# Reading a minibinder interface, side chain by side chain

Our starting design was a 67-residue minibinder that laid two helices against its target, a bacterial Knr4/Smi1-like domain-containing protein.

The target sequence: MSVNIEKIIQLQKRLNVIFPQLYFDFLCEIEDGDVFEVEGSGICIYSCSDLEERNQTYQINEFEPNYFLIGQDGDLGYFVKTDSPDDNSIFSNDLGALGSLEMKKEANDIFDFAKGILLIDR

The starting binder: SRELRRIRRKYRRYARQLEERFYEKLREAAEAGEATEAVVEAIARKFLKQLRQEEEYFLSQVEEALQ

Structure prediction before any mutation:
Amino acid sequence: MSVNIEKIIQLQKRLNVIFPQLYFDFLCEIEDGDVFEVEGSGICIYSCSDLEERNQTYQINEFEPNYFLIGQDGDLGYFVKTDSPDDNSIFSNDLGALGSLEMKKEANDIFDFAKGILLIDR
Amino acid sequence: SRELRRIRRKYRRYARQLEERFYEKLREAAEAGEATEAVVEAIARKFLKQLRQEEEYFLSQVEEALQ
Repeated sequence: MSVNIEKIIQLQKRLNVIFPQLYFDFLCEIEDGDVFEVEGSGICIYSCSDLEERNQTYQINEFEPNYFLIGQDGDLGYFVKTDSPDDNSIFSNDLGALGSLEMKKEANDIFDFAKGILLIDR
Repeated sequence: SRELRRIRRKYRRYARQLEERFYEKLREAAEAGEATEAVVEAIARKFLKQLRQEEEYFLSQVEEALQ
């Protein structure tokens, strides 16, 4: 079942973040309570229920305060910006080197990212 | 309990991915002819640090669930 939109709104208020609109929309469409696994890759995209603890586990607020962790593939993390709500871009960075390396842009938005990951020729 | 099983399943998933990446990085270094002792140690230290972060999360979740 998709997550209640009010849950996402309350999460944003509690964490004092504004998600890019397309990422907000994606959270509304996936099943809450486990990860969204992209077939053919190791990438796990978190559901709403896991977002707070995943960001706490890797101390994102401390090392990358303008970004929010939305998924991972082992030691590679995937992020959205929280200081530019009009920017739907998806970024990646090494979770073991946060604060030391620049973010790499991976996609224009989460839907492109998730669709490209589901494609075999990607 | 159902909650404890869910916590364990998530931890196992993340830990397994970290281990797979660790072996992948070692393999890549060997294939590139760059698997010096210093490089292997750096790869191992990064893996163990990240695994410890996941373990600390797992233990904190187990403690919370038992309260």

The first helix ran from the target's Gly33 and Asp34, past Asp50, to Gly74 and Asp75. The second faced the target's Glu53, Arg54, Tyr58, Asp75 and Asp94. Nothing was measured at the bench: every structure and every effect came from computation. Each mutant was built on the current lead, the best design so far, and compared with it.

## Lysine 46 to tyrosine

We begin with the binder's Lys46, on the second helix, which formed salt bridges with the target's Asp75 and Asp94. With tyrosine there, the binder was predicted to perform like the current lead, which stayed in place. The tyrosine hydrogen-bonded to Asp75 and packed against it and Gly96, perhaps making up for the lost charge in this setting.

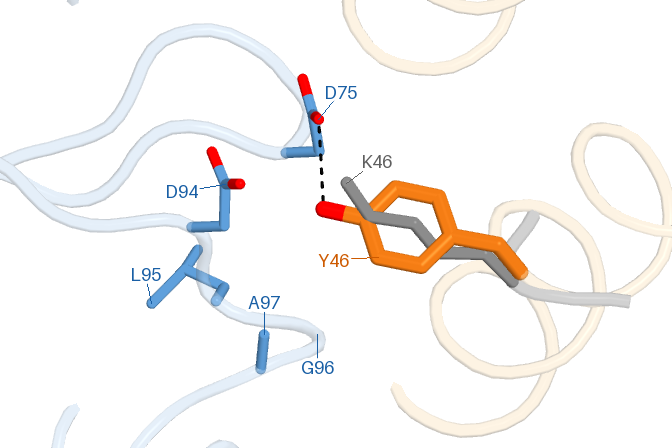
Lysine 46 to tyrosine near Asp75, Asp94 and Gly96, with the old side chain gray, the new one orange and target residues blue. Dashes in these pictures mark polar contacts in a single prediction; the text goes by what most predictions agree on, which may be fewer bonds.

## Glutamate 54 to lysine

On the same helix, the binder's Glu54 paired with the target's Arg54 and hydrogen-bonded to its Tyr58. With lysine, the modelled complex seemed far more loosely bound. No reliable pose emerged, but a positive charge facing an arginine was a likely cause.

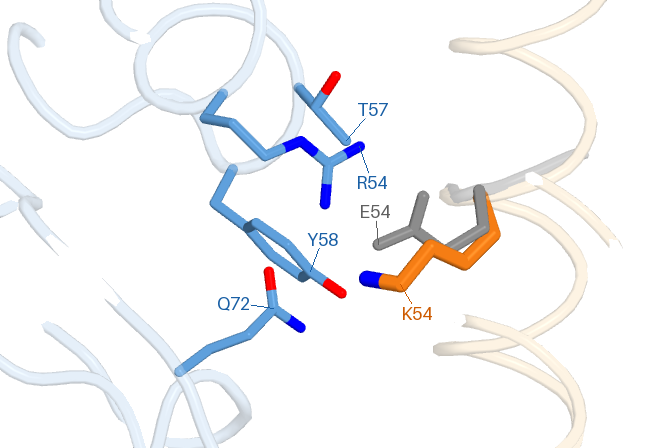
Glutamate 54 to lysine, laid onto the earlier pose beside the target's Arg54 and Tyr58.

## Lysine 46 to asparagine

Next, the binder's Lys46, bridging the target's Asp75 and Asp94, became asparagine. This mutant was predicted to preserve affinity and was not kept. The shorter side chain only grazed the target, while the binder's Lys25 picked up a salt bridge to Asp94, possibly compensating.

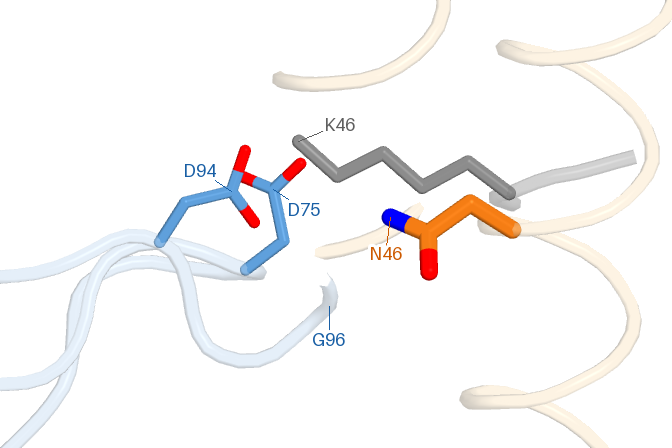
Lysine 46 to asparagine near the target's Asp75, Asp94 and Gly96.

## Arginine 13 to tryptophan and arginine 21 to glutamine

On the first helix, Arg13 paired with the target's Asp34 and rested on Val35, while Arg21 brushed its Asp73, Gly74 and Asp75. With both substitutions introduced, predicted affinity fell sharply, and the binder could not be placed with confidence. Two positive charges had left an acidic surface and a bulky ring had arrived, so we could not blame either substitution alone.

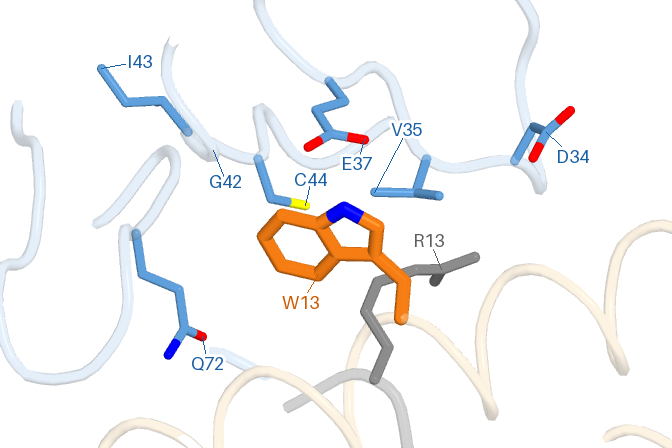
Arginine 13 to tryptophan near the target's Asp34, Val35 and Cys44.

## Leucine 18 to tyrosine

The binder's Leu18 lay against the target's Gly74 and Asp75. The tyrosine mutant was predicted to underperform the current lead. Its pose was uncertain, though a large ring may have fitted poorly so close to the target's backbone.

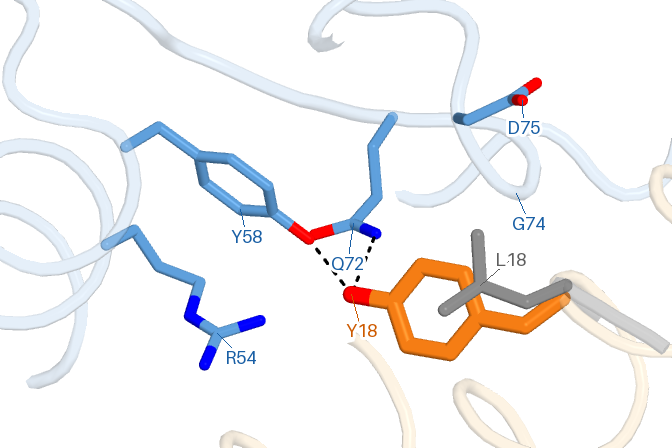
Leucine 18 to tyrosine near the target's Gly74 and Asp75.

## Lysine 10 to arginine and glutamate 54 to isoleucine

Here the binder's Lys10 paired with the target's Asp50, and its Glu54 held the target's Arg54 and Tyr58. With both replaced, the computed complex seemed much looser and had no trustworthy pose. Losing the glutamate would fit the earlier lysine result, but the substitution at position 10 may also have contributed.

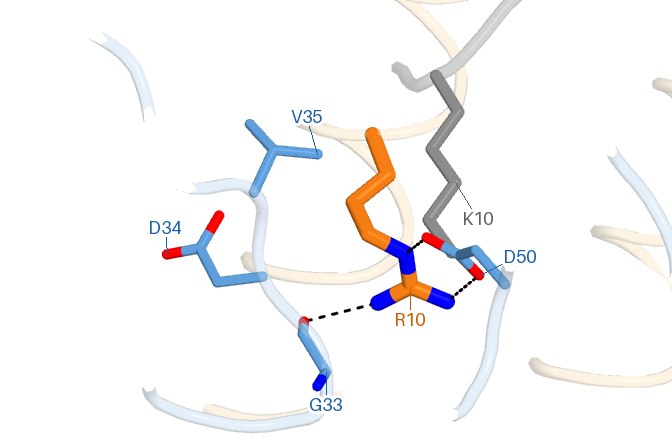
Lysine 10 to arginine near the target's Asp34, Val35 and Asp50.

## Tyrosine 57 to phenylalanine

The binder's Tyr57, on the second helix, leaned on the target's Glu53. Phenylalanine was predicted to leave affinity about the same, and the lead stood. The ring made the same contact, suggesting that the tyrosine's hydroxyl had added little.

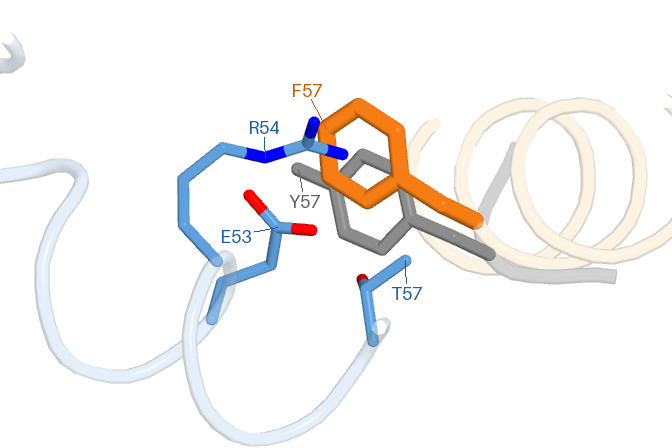
Tyrosine 57 to phenylalanine near the target's Glu53, Arg54 and Thr57.

## Glutamine 50 to phenylalanine

The binder's Gln50 hydrogen-bonded to the target's Tyr58 and packed against it and Asp75. With phenylalanine introduced, predicted affinity rose, and this mutant became the current lead.

The ring kept both packing contacts and also reached the target's Leu95 and Gly96. Covering that partly nonpolar patch was probably worth more than the hydrogen bond. Nearby, the binder's Lys46 left Asp75 for the backbone of Gly96.

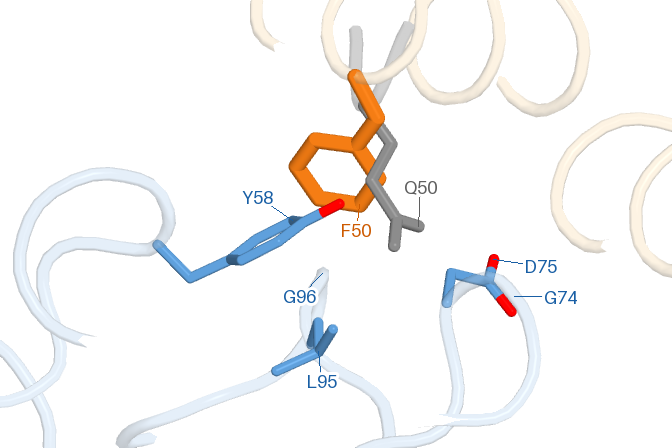
Glutamine 50 to phenylalanine among the target's Tyr58, Asp75, Leu95 and Gly96.

## Leucine 18 to arginine

We returned to the binder's Leu18, which sat against the target's Gly74 and Asp75. With arginine, the binder was predicted to fall far short of the current lead, and no dependable pose was found. You might expect arginine to welcome a nearby aspartate, but this result and the tyrosine one suggested a site suited to a compact, nonpolar side chain.

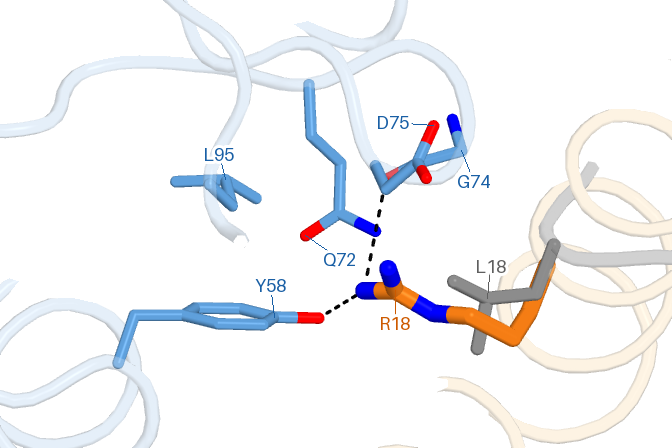
Leucine 18 to arginine near the target's Gln72, Gly74 and Asp75.

## Arginine 13 to asparagine

In the current lead, the binder's Arg13 paired with the target's Glu37 and packed on Cys44. With asparagine, the modelled complex seemed more loosely bound. The new side chain only skimmed the target's Val35 and Ile120, apparently giving up the arginine's contacts without offering useful packing in return.

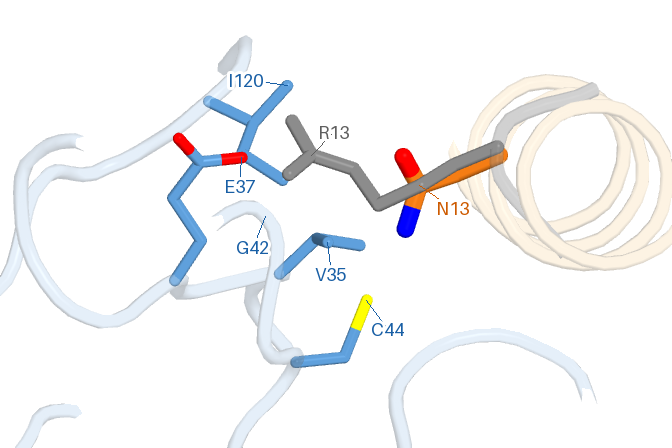
Arginine 13 to asparagine near the target's Val35, Glu37, Cys44 and Ile120.

## Glutamine 53 to glutamate

The binder's Gln53 hydrogen-bonded to the backbone of the target's Thr57. The glutamate mutant was computed to preserve affinity and was not carried forward. It kept only a glancing contact with Thr57, so that hydrogen bond probably counted for little.

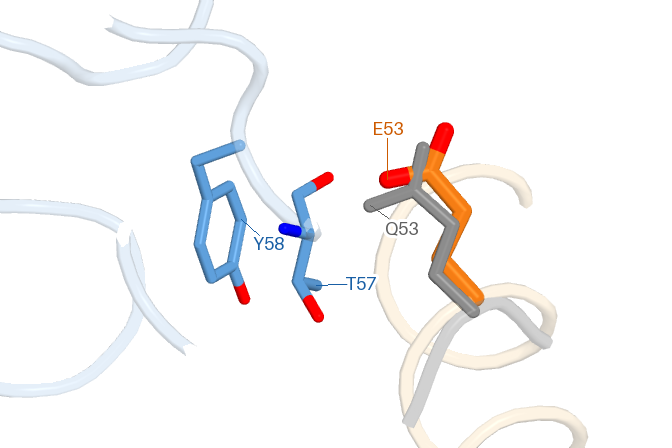
Glutamine 53 to glutamate near the target's Thr57 and Tyr58.

## Phenylalanine 50 to glutamate

The binder's Phe50 covered the target's Tyr58, Asp75, Leu95 and Gly96. With glutamate introduced, predicted affinity dropped steeply, leaving no credible pose. The substitution removed the ring and presumably brought a negative charge close to the target's Asp75 and Asp94.

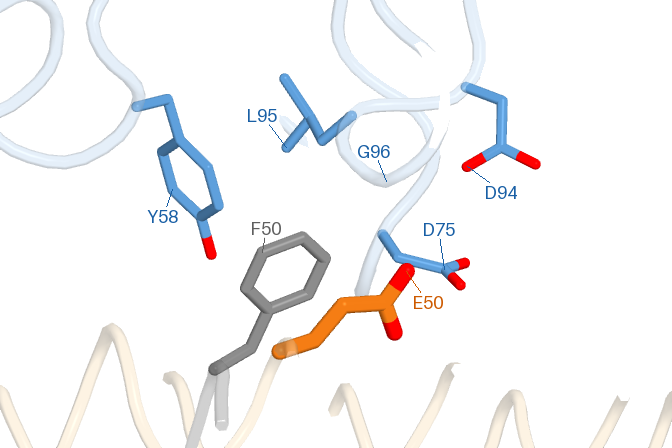
Phenylalanine 50 to glutamate near the target's Tyr58, Asp75, Asp94 and Leu95.

## Arginine 6 to glutamate

Early in the first helix, Arg6 hydrogen-bonded to the backbone of the target's Gly33. The glutamate mutant was predicted to do far worse than the current lead. The new residue made no lasting contact, and the binder's Tyr14 and Lys25 lost their links to the target's Cys44 and Asp94. Repulsion from the target's Asp34 and Asp50 was a plausible cause.

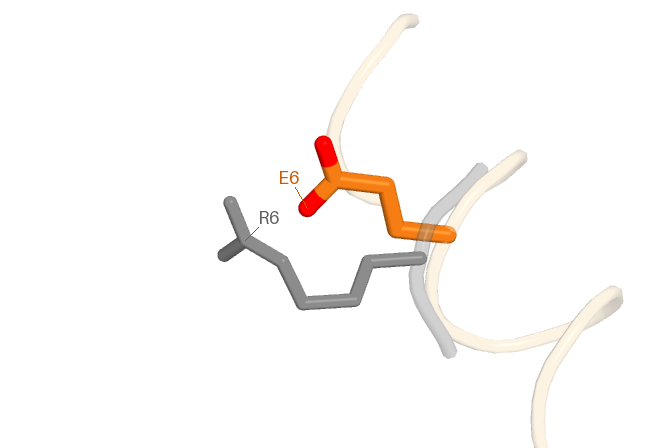
Arginine 6 to glutamate, with the old binder laid onto the new pose and no target residue close enough to draw.

## Tyrosine 57 to serine

The binder's Tyr57 still rested on the target's Glu53. With serine, the modelled complex seemed more tightly bound, and this became the current lead.

The serine hydrogen-bonded to the target's Glu53 and Thr57, while the binder's Glu54 gained packing against the target's Tyr58. A small polar residue apparently suited this polar edge better than either aromatic ring.

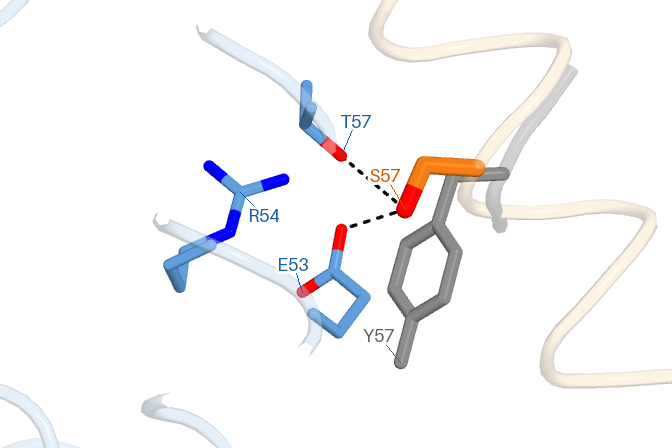
Tyrosine 57 to serine near the target's Glu53 and Thr57.

## Arginine 13 to threonine and lysine 25 to alanine

By now, the binder's Arg13 packed on the target's Cys44, and its Lys25 paired with the target's Asp75. The double mutant was predicted to enhance affinity and took over as the current lead.

Thr13 packed against the target's Ile120, while Ala25 made no steady contact. The binder's Arg9, Tyr14 and Arg21 gained packing on the target's Asp121, Cys44 and Leu76, respectively. Threonine's methyl group may have offered what asparagine lacked, but we could not separate the two substitutions.

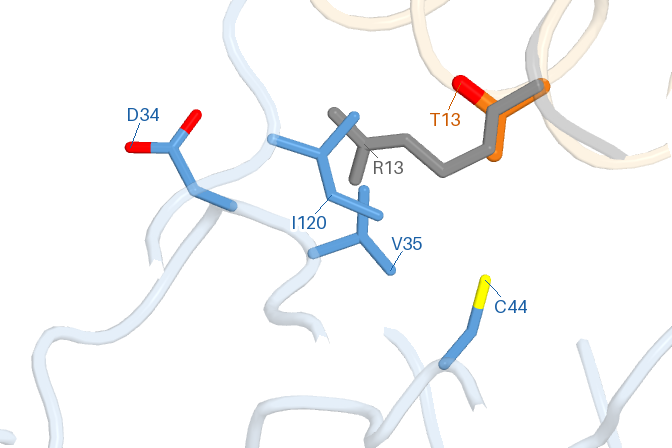
Arginine 13 to threonine near the target's Val35, Cys44 and Ile120.

## Glutamate 20 to arginine

The binder's Glu20, on the first helix, had no regular partner on the target. With arginine introduced, predicted affinity held steady, and the lead was unchanged. A salt bridge to the target's Asp73 did appear, but such pairs often yield little when water competes for both charges.

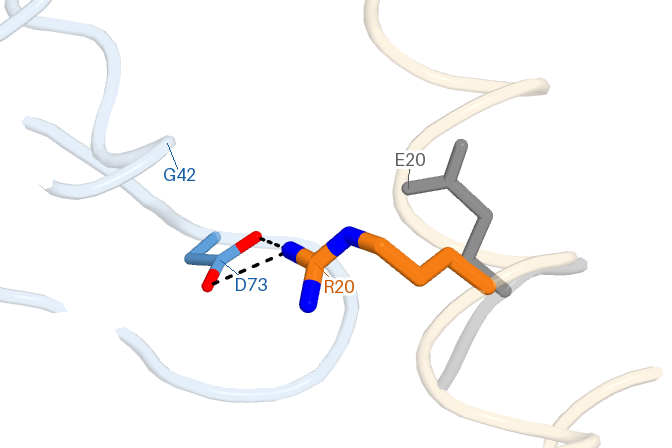
Glutamate 20 to arginine near the target's Gly42 and Asp73.

## Arginine 6 to histidine and lysine 10 to tyrosine

The binder's Arg6 now only brushed the target's Gly33 and Asp34. Its Lys10 hydrogen-bonded to the Gly33 backbone, packed on Asp34 and Val35, and paired with Asp50. This mutant was predicted to underperform the current lead by a wide margin, with no convincing pose. Losing positive charge at this acidic patch was a likely reason, though neither substitution was tested alone.

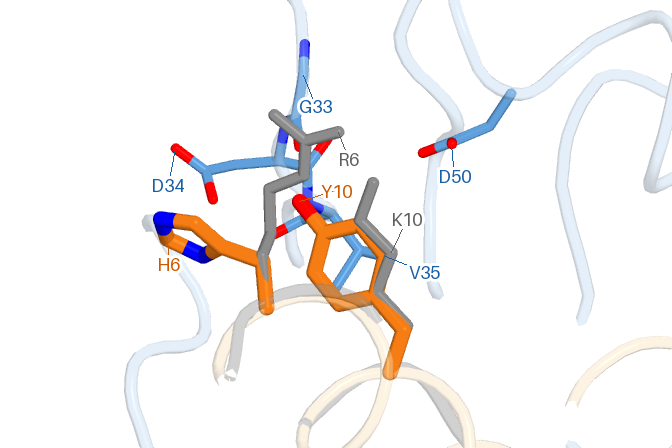
Lysine 10 to tyrosine and arginine 6 to histidine, laid onto the earlier pose near the target's Gly33, Asp34 and Asp50.

## Lysine 46 to tyrosine, in the current lead

As at the start, the binder's Lys46 bridged the target's Asp75 and Asp94. With tyrosine, the computed complex seemed far more loosely bound.

The tyrosine touched Asp75 and Gly96 just as it had when it was tolerated, so its contacts did not explain the difference. Perhaps, with the binder's Lys25 gone, this acidic patch could no longer spare another lysine.

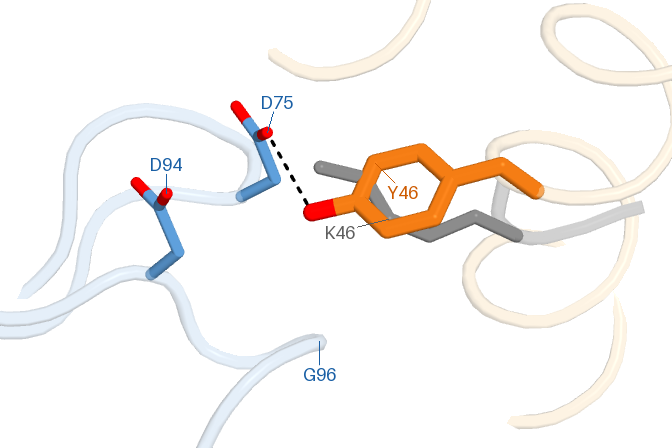
Lysine 46 to tyrosine near the target's Asp75, Asp94 and Gly96.

## What this target wanted from a binder

The best design carried four substitutions: arginine 13 to threonine, lysine 25 to alanine, glutamine 50 to phenylalanine and tyrosine 57 to serine. It was predicted to bind far better than the starting design, with a confidently modelled interface.

Its sequence: SRELRRIRRKYRTYARQLEERFYEALREAAEAGEATEAVVEAIARKFLKFLRQEEESFLSQVEEALQ

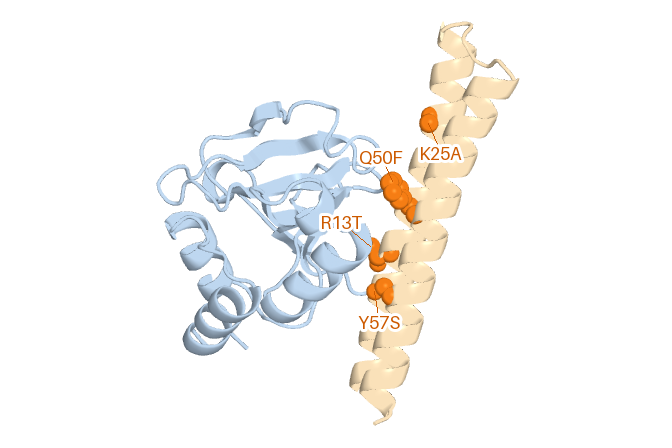
The final complex, with the target pale blue, the binder pale orange and the side chains that differ from the start as orange spheres.

So what did the predictions favor? On the first helix, they favored positive charge at binder positions 6 and 10, toward the target's Asp34 and Asp50, and a compact leucine at 18 against its Gly74. Threonine at 13, by the target's Ile120, did well alongside alanine at 25. The binder's Arg9, Tyr14 and Gln17 also made extensive contacts, but were never varied.

On the second helix, the predictions favored an aromatic ring at 50 over the target's Tyr58 and Leu95, glutamate at 54 facing its arginine, and a small hydrogen-bonding residue at 57. Lysine at 46, between the target's Asp75 and Asp94, was replaceable at first but mattered in the final design.

They argued against acidic residues at binder positions 6 and 50, larger side chains at 18, asparagine at 13 and a positive charge at 54.